Side-chain changes in a minibinder against a bacterial DUF4031 protein

The target was a bacterial DUF4031 domain-containing protein, possibly represented here by a single domain. Its binding site consisted mostly of loops rich in histidine, proline and aromatic residues, together with a histidine and an aspartate on strands and a short stretch of helix.

Target sequence: MAVYVDPIREHPPFHDGNTLWCHMIADTEEELHAMAERIGMRREWYQGDHYDLRPAGRELALAYGAQEMSMRAMARPIG

Starting binder, 66 residues: SPWRRMRAFRRLMRRMYREDFEKAVELFKRMLLKAGVKGAETFEEAKAYLESFLDHPSIYVELFKQ

Computed backbone of the complex, before any changes:
Amino acid sequence: MAVYVDPIREHPPFHDGNTLWCHMIADTEEELHAMAERIGMRREWYQGDHYDLRPAGRELALAYGAQEMSMRAMARPIG
Amino acid sequence: SPWRRMRAFRRLMRRMYREDFEKAVELFKRMLLKAGVKGAETFEEAKAYLESFLDHPSIYVELFKQ
């Protein structure tokens, strides 16, 4: 069973000034939602195929066994 | 909920971005400016915001709260 995160990327500042985000996906929705809950995310934040993570969430996911994945290997929303 | 509204709007904008990229950017720009977002006054700035929204919708949930 595997959960994956891609590299942090910079985004335009919005609202609270945070500009750094990555994606989290998994082999199954069950694994994905279990990891999301474990790192303190709410189910309603699920985007239908991924969760959006800030750097702190990314580090927690890695600490709990998520694997790093390149952006090329992970599907982008555009496209 | 704002999350549900946001996801619905993202699906619309994804489709529009594929079909008429310039229209998608202009629409999102108007939404950003109406919301008072700084740094979204040019087409290229608004494009960066739209691509960011399509990539990471969670960033923008505040646009969908009442």

All structures and effects described here were predicted by computation, and none was checked by experiment. Each variant was made from the best binder so far, called the parent sequence, and compared with it. Changes came in groups, so their individual effects could only be inferred.

The first variant was W3->L + L54->R + H56->Q. Binder W3, in helix 1, had rested on target E44 and W45, and binder L54 had grazed target I78. Binder H56, in the loop between helices 3 and 4, had sat among target H11, W21, C22 and H23 and hydrogen-bonded to D52. Predicted binding was greatly reduced, and no reliable pose emerged. Losing two well-packed rings may have been responsible.

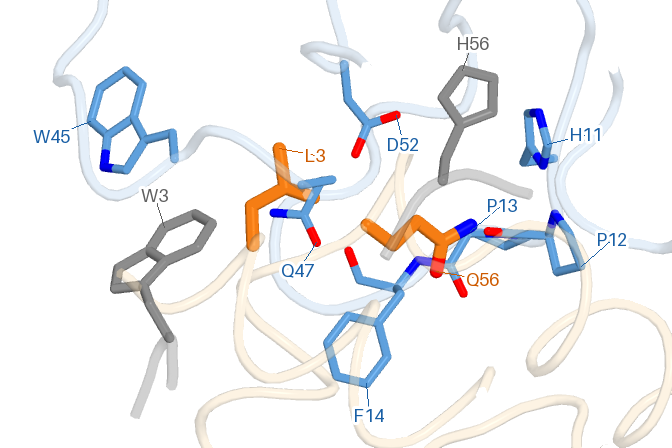
H56->Q and W3->L are overlaid on the parent's pose near target H11, W45 and D52, with old side chains gray, new ones orange and target residues blue. These views use one predicted model apiece and draw its polar contacts as dashes; the text follows the consensus of the predictions, so the two can differ.

Next came Y49->H + I59->M. Binder Y49, in helix 3, had touched target P12 and F14 and hydrogen-bonded to the P13 backbone, while binder I59, in helix 4, had met target H11, F14 and W21. Predicted binding was improved, and this became the parent sequence. Binder H49 kept only target P12, binder M59 kept target H11 and W21, and binder S58 gained contact with W21. Flexible methionine may have let helix 4 settle differently, but the contacts, mostly losses, did not explain the gain.

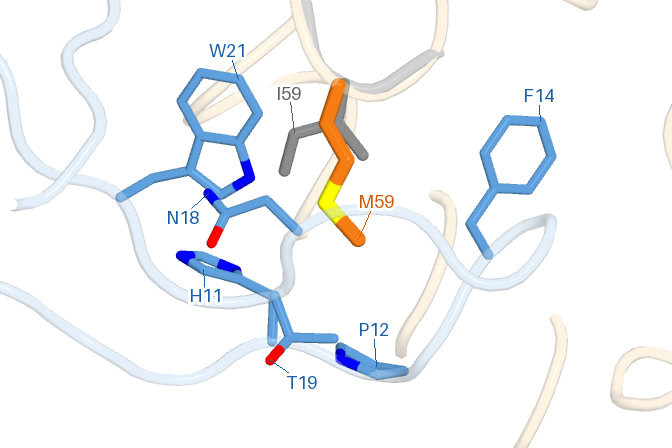
I59->M is shown with target H11, F14 and W21.

In W3->V + Y60->M, the tryptophan had lain against target E44 and W45, and the tyrosine against target F14. The pair was predicted to weaken binding sharply. Both replacements kept their partners, and binder S58 and V61 reached target W45. Perhaps the smaller side chains covered the target's aromatic surfaces less fully than rings had.

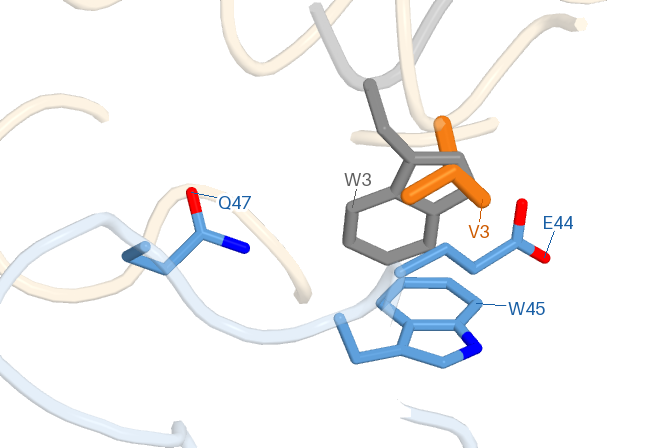
W3->V is shown beside target E44, W45 and Q47.

D20->N + S58->A altered a loop aspartate with no lasting target contact and a helix 4 serine that had hydrogen-bonded to target Q47 and D52. Predicted binding was much reduced. Alanine preserved the packing against target W21 and D52 and the backbone hydrogen bond to D52, but lost both side-chain bonds. The missing hydroxyl was therefore the likelier cause.

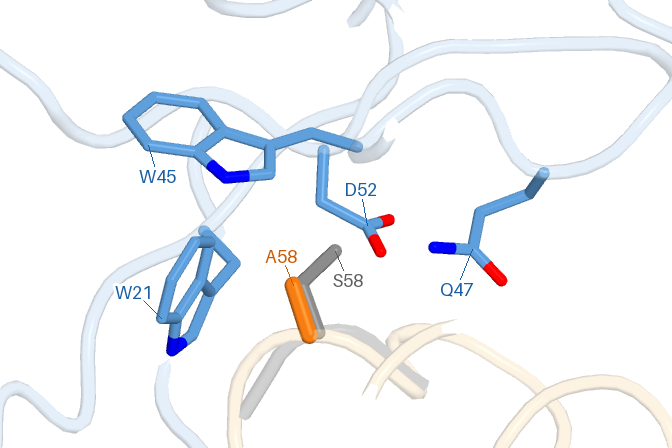
S58->A appears with target W21, Q47 and D52.

V37->I + S58->I replaced the same serine, along with a loop valine that had touched target F14. Predicted binding was strongly reduced, and the binder could not be placed with confidence. Isoleucine at position 58 probably crowded target D52 while offering its carboxylate no side-chain hydrogen bond.

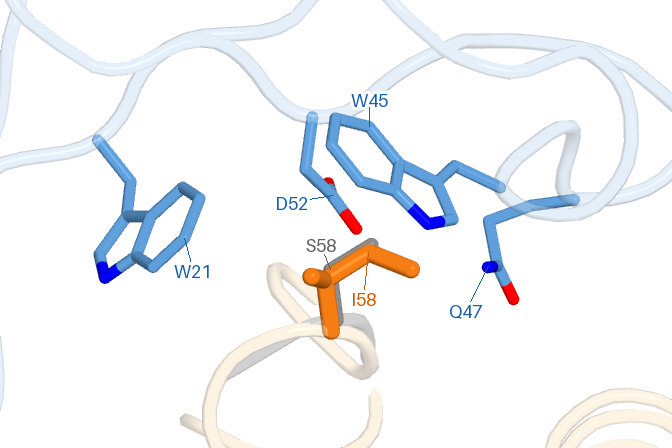
S58->I is overlaid on the parent's pose near target W21, Q47 and D52.

In A48->E + M59->F, the alanine had only brushed target P12, whereas the methionine had fitted against target H11 and W21. These changes were predicted to weaken binding greatly and left no dependable pose. A rigid phenyl ring may have fitted poorly between the target's rings, though the added charge could also have mattered.

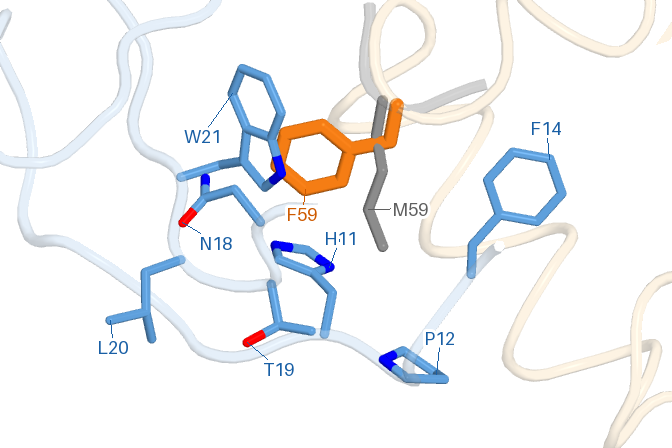
M59->F is overlaid on the parent's pose among target H11, F14 and W21.

D55->E + Y60->N followed. Binder D55, at the end of helix 3, had formed a salt bridge with target R9 and both side-chain and backbone hydrogen bonds with H23. Binder Y60 had leaned on target F14. Predicted binding was substantially reduced. Glutamate kept the salt bridge and backbone bond but lost the side-chain bond to H23, and asparagine scarcely reached F14. These losses apparently outweighed a new backbone hydrogen bond from binder A35 to target H15.

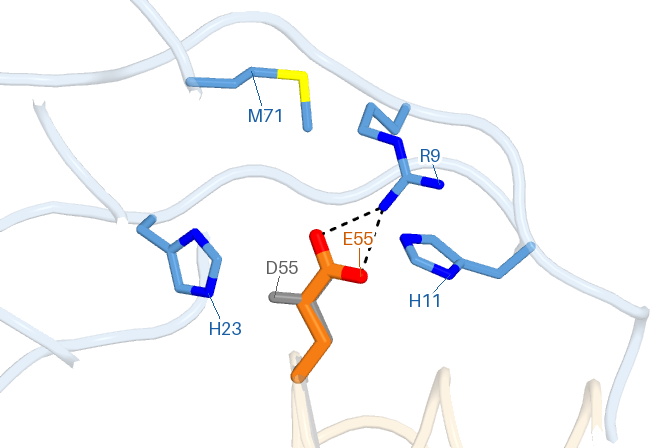
D55->E is shown with target R9, H11 and H23.

V37->H + H56->M + S58->H changed the valine beside target F14 and both residues that had hydrogen-bonded to target D52. The combination was predicted to weaken binding severely. No trustworthy pose remained, plausibly because methionine could not replace the histidine's hydrogen bond and a ring was too large for the serine's place.

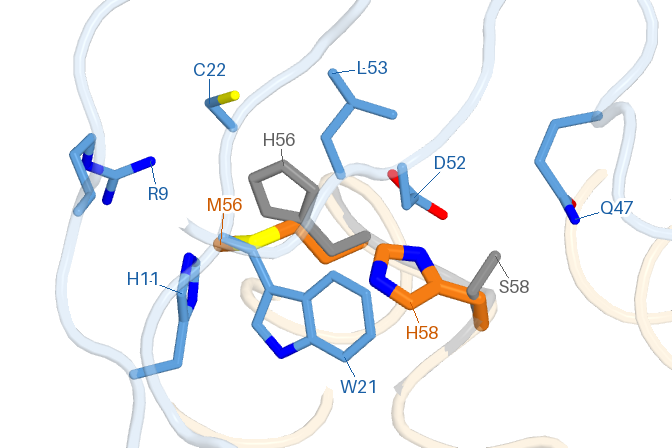
H56->M and S58->H are overlaid on the parent's pose near target H11, W21 and D52.

In M6->A + H49->Y + H56->T, binder M6 had skimmed target Q47, binder H49 had touched target P12, and binder H56 had occupied the pocket around target W21 and D52. Predicted binding was improved, and all three changes were carried forward. Binder T56 hydrogen-bonded to target H11 and packed against W21 and D52. The restored tyrosine regained target F14 and its bond to the P13 backbone, and binder S52 gained contact with target P12. Binder A6 made no persistent contact, and binder R7 lost its bond to the target E44 backbone. Better coverage of the proline-containing loop, a compact polar residue in the pocket, or both may have helped.

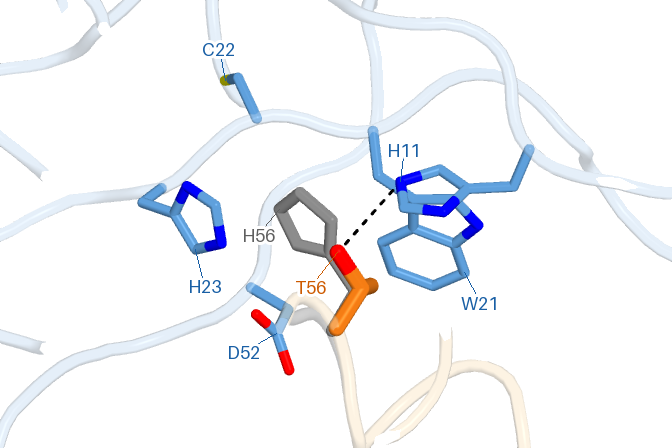
H56->T appears among target H11, W21, H23 and D52.

D55->E + M59->L changed the aspartate now bonded to target R9, H11 and H23, and the methionine lying against target H11, T19 and W21. Predicted binding was greatly reduced, with no reliable placement. The longer acid may have strained the polar network, and leucine's branching may have suited the neighboring rings poorly.

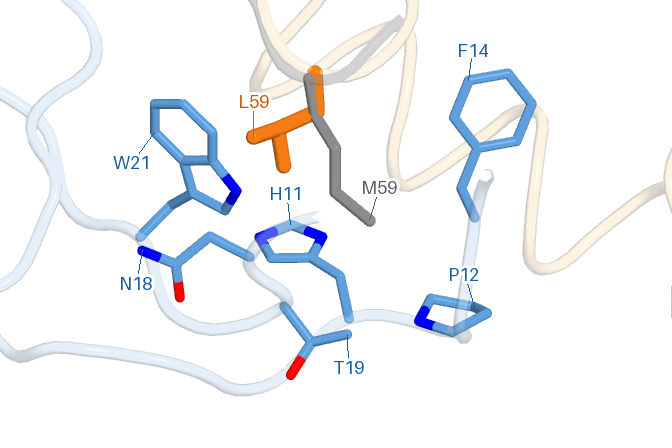
M59->L is overlaid on the parent's pose near target H11, T19 and W21.

D55->E + T56->H paired that aspartate change with reversal of the threonine that had contacted target H11, W21 and D52. This was predicted to weaken binding markedly. Histidine recovered its extensive pocket contacts, and glutamate retained the salt bridge but lost the side-chain hydrogen bonds to target H11 and H23. Binder S52 and S58 also lost packing on target P12 and W21, respectively. Since earlier parents had tolerated histidine, glutamate was the stronger suspect, suggesting that length mattered here as well as charge.

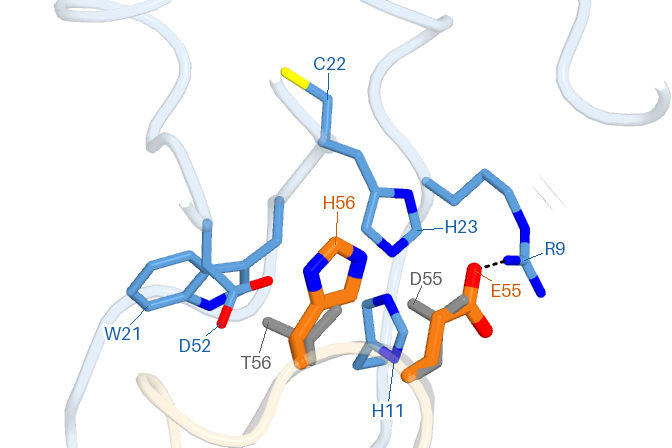
D55->E and T56->H are shown with target R9, H11, H23 and D52.

In F21->L + M59->I, the helix 2 phenylalanine had made no stable target contact, while the methionine had touched target H11, T19 and W21. The pair was predicted to strengthen binding and gave the next parent sequence. Isoleucine packed against target H11, F14 and W21. Binder Y17 and L54 reached target I78, and the binder A35 backbone bonded to target H15, although binder Y49 and E62 lost packing on target F14 and H15, respectively. Because the opposite change at position 59 had also accompanied a gain, a helix adjustment around binder L21 may have contributed.

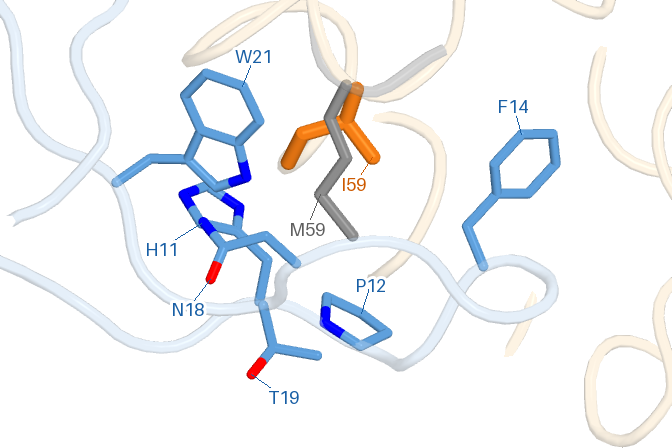
M59->I appears with target H11, F14, T19 and W21.

W3->D + R10->Q replaced the tryptophan on target E44 and W45 and an arginine close to the similarly charged target R76. Predicted binding was sharply reduced, and the pose became uncertain. Any relief of repulsion was probably outweighed by losing the ring and putting an acid beside target E44.

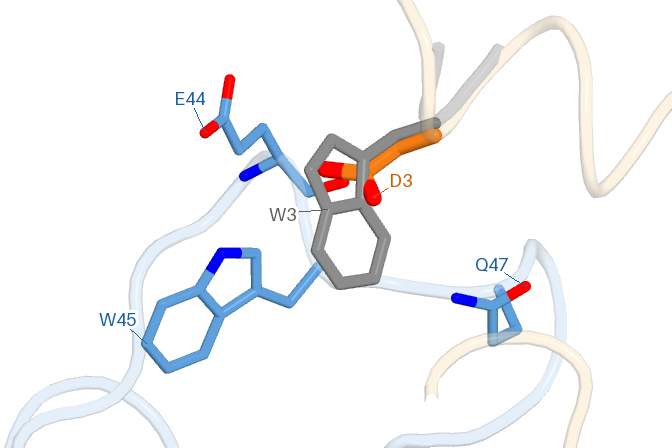
W3->D is overlaid on the parent's pose beside target E44 and W45.

S58->I + Y60->A + L63->M altered the serine bonded to target D52 and two helix 4 residues resting on target F14. Predicted binding was much reduced, and no convincing complex formed. Bulk beside D52 and thinner coverage of F14 were both plausible causes.

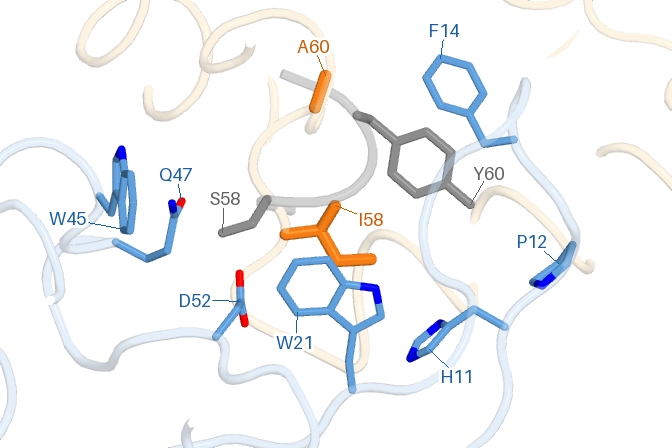
S58->I and Y60->A are overlaid on the parent's pose near target F14, W21 and D52.

In R7->E + S58->G + I59->L, the arginine had touched target Q47 and bonded to the Y46 backbone, the serine had engaged target D52, and the isoleucine had met target H11, F14 and W21. The changes were predicted to weaken binding greatly, leaving no credible pose. Two side-chain hydrogen-bond donors were gone, and glycine may also have loosened helix 4.

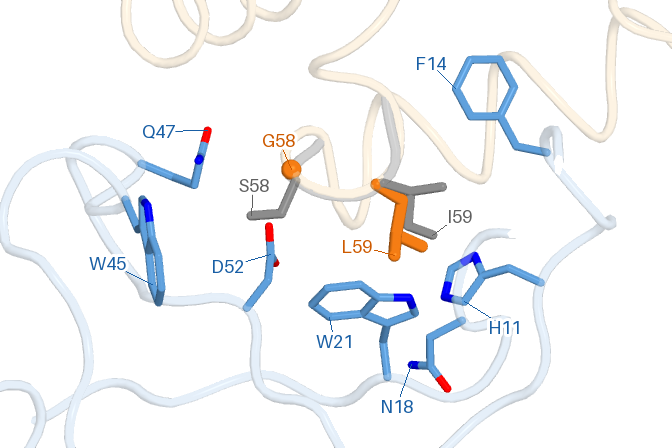
I59->L and S58->G are overlaid on the parent's pose near target F14, W21 and D52.

Y49->L + E62->S + L63->F replaced the tyrosine on target P12 and P13, a glutamate hydrogen-bonded to target H15, and the leucine on target F14. Predicted binding was severely reduced, without a dependable pose. Leucine could not supply the tyrosine's hydrogen bond, serine was possibly too short to reach H15, and phenylalanine may have crowded F14.

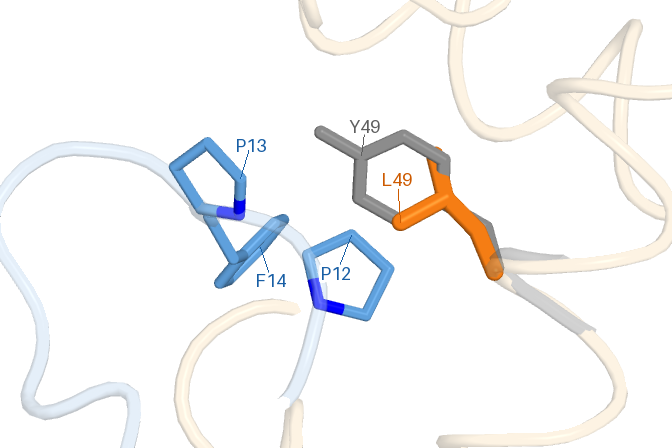
Y49->L is overlaid on the parent's pose beside target P12, P13 and F14.

The best design overall was the variant produced by F21->L + M59->I, with predicted binding greatly improved over the start. Positions 49 and 59 had returned to their original residues, leaving the net changes M6->A + F21->L + H56->T.

Final sequence: SPWRRARAFRRLMRRMYREDLEKAVELFKRMLLKAGVKGAETFEEAKAYLESFLDTPSIYVELFKQ

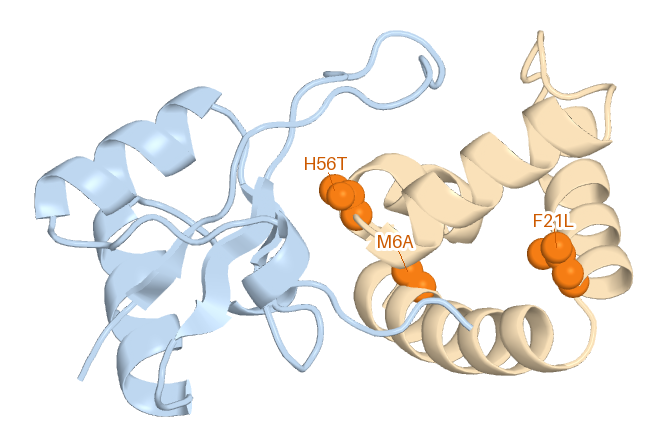
The final complex is shown with the target pale blue, the binder pale orange and side chains differing from the start as orange spheres.

The predictions favored a binder with short polar side chains at the center of the interface: aspartate at 55 for target R9 and H23, threonine at 56 for target H11 and H23, with histidine also workable, and serine at 58 for target D52. Around these they favored aromatic and hydrophobic packing, with tryptophan at 3 on target E44 and W45, tyrosine at 49 on target P12 and P13, isoleucine or methionine at 59 against target H11 and W21, and tyrosine at 60 and leucine at 63 on target F14. Although no change was examined alone, the predictions argued against glutamate at 55, added bulk or a missing hydroxyl at 58, leucine or phenylalanine at 59, and loss of the rings at 3 and 60.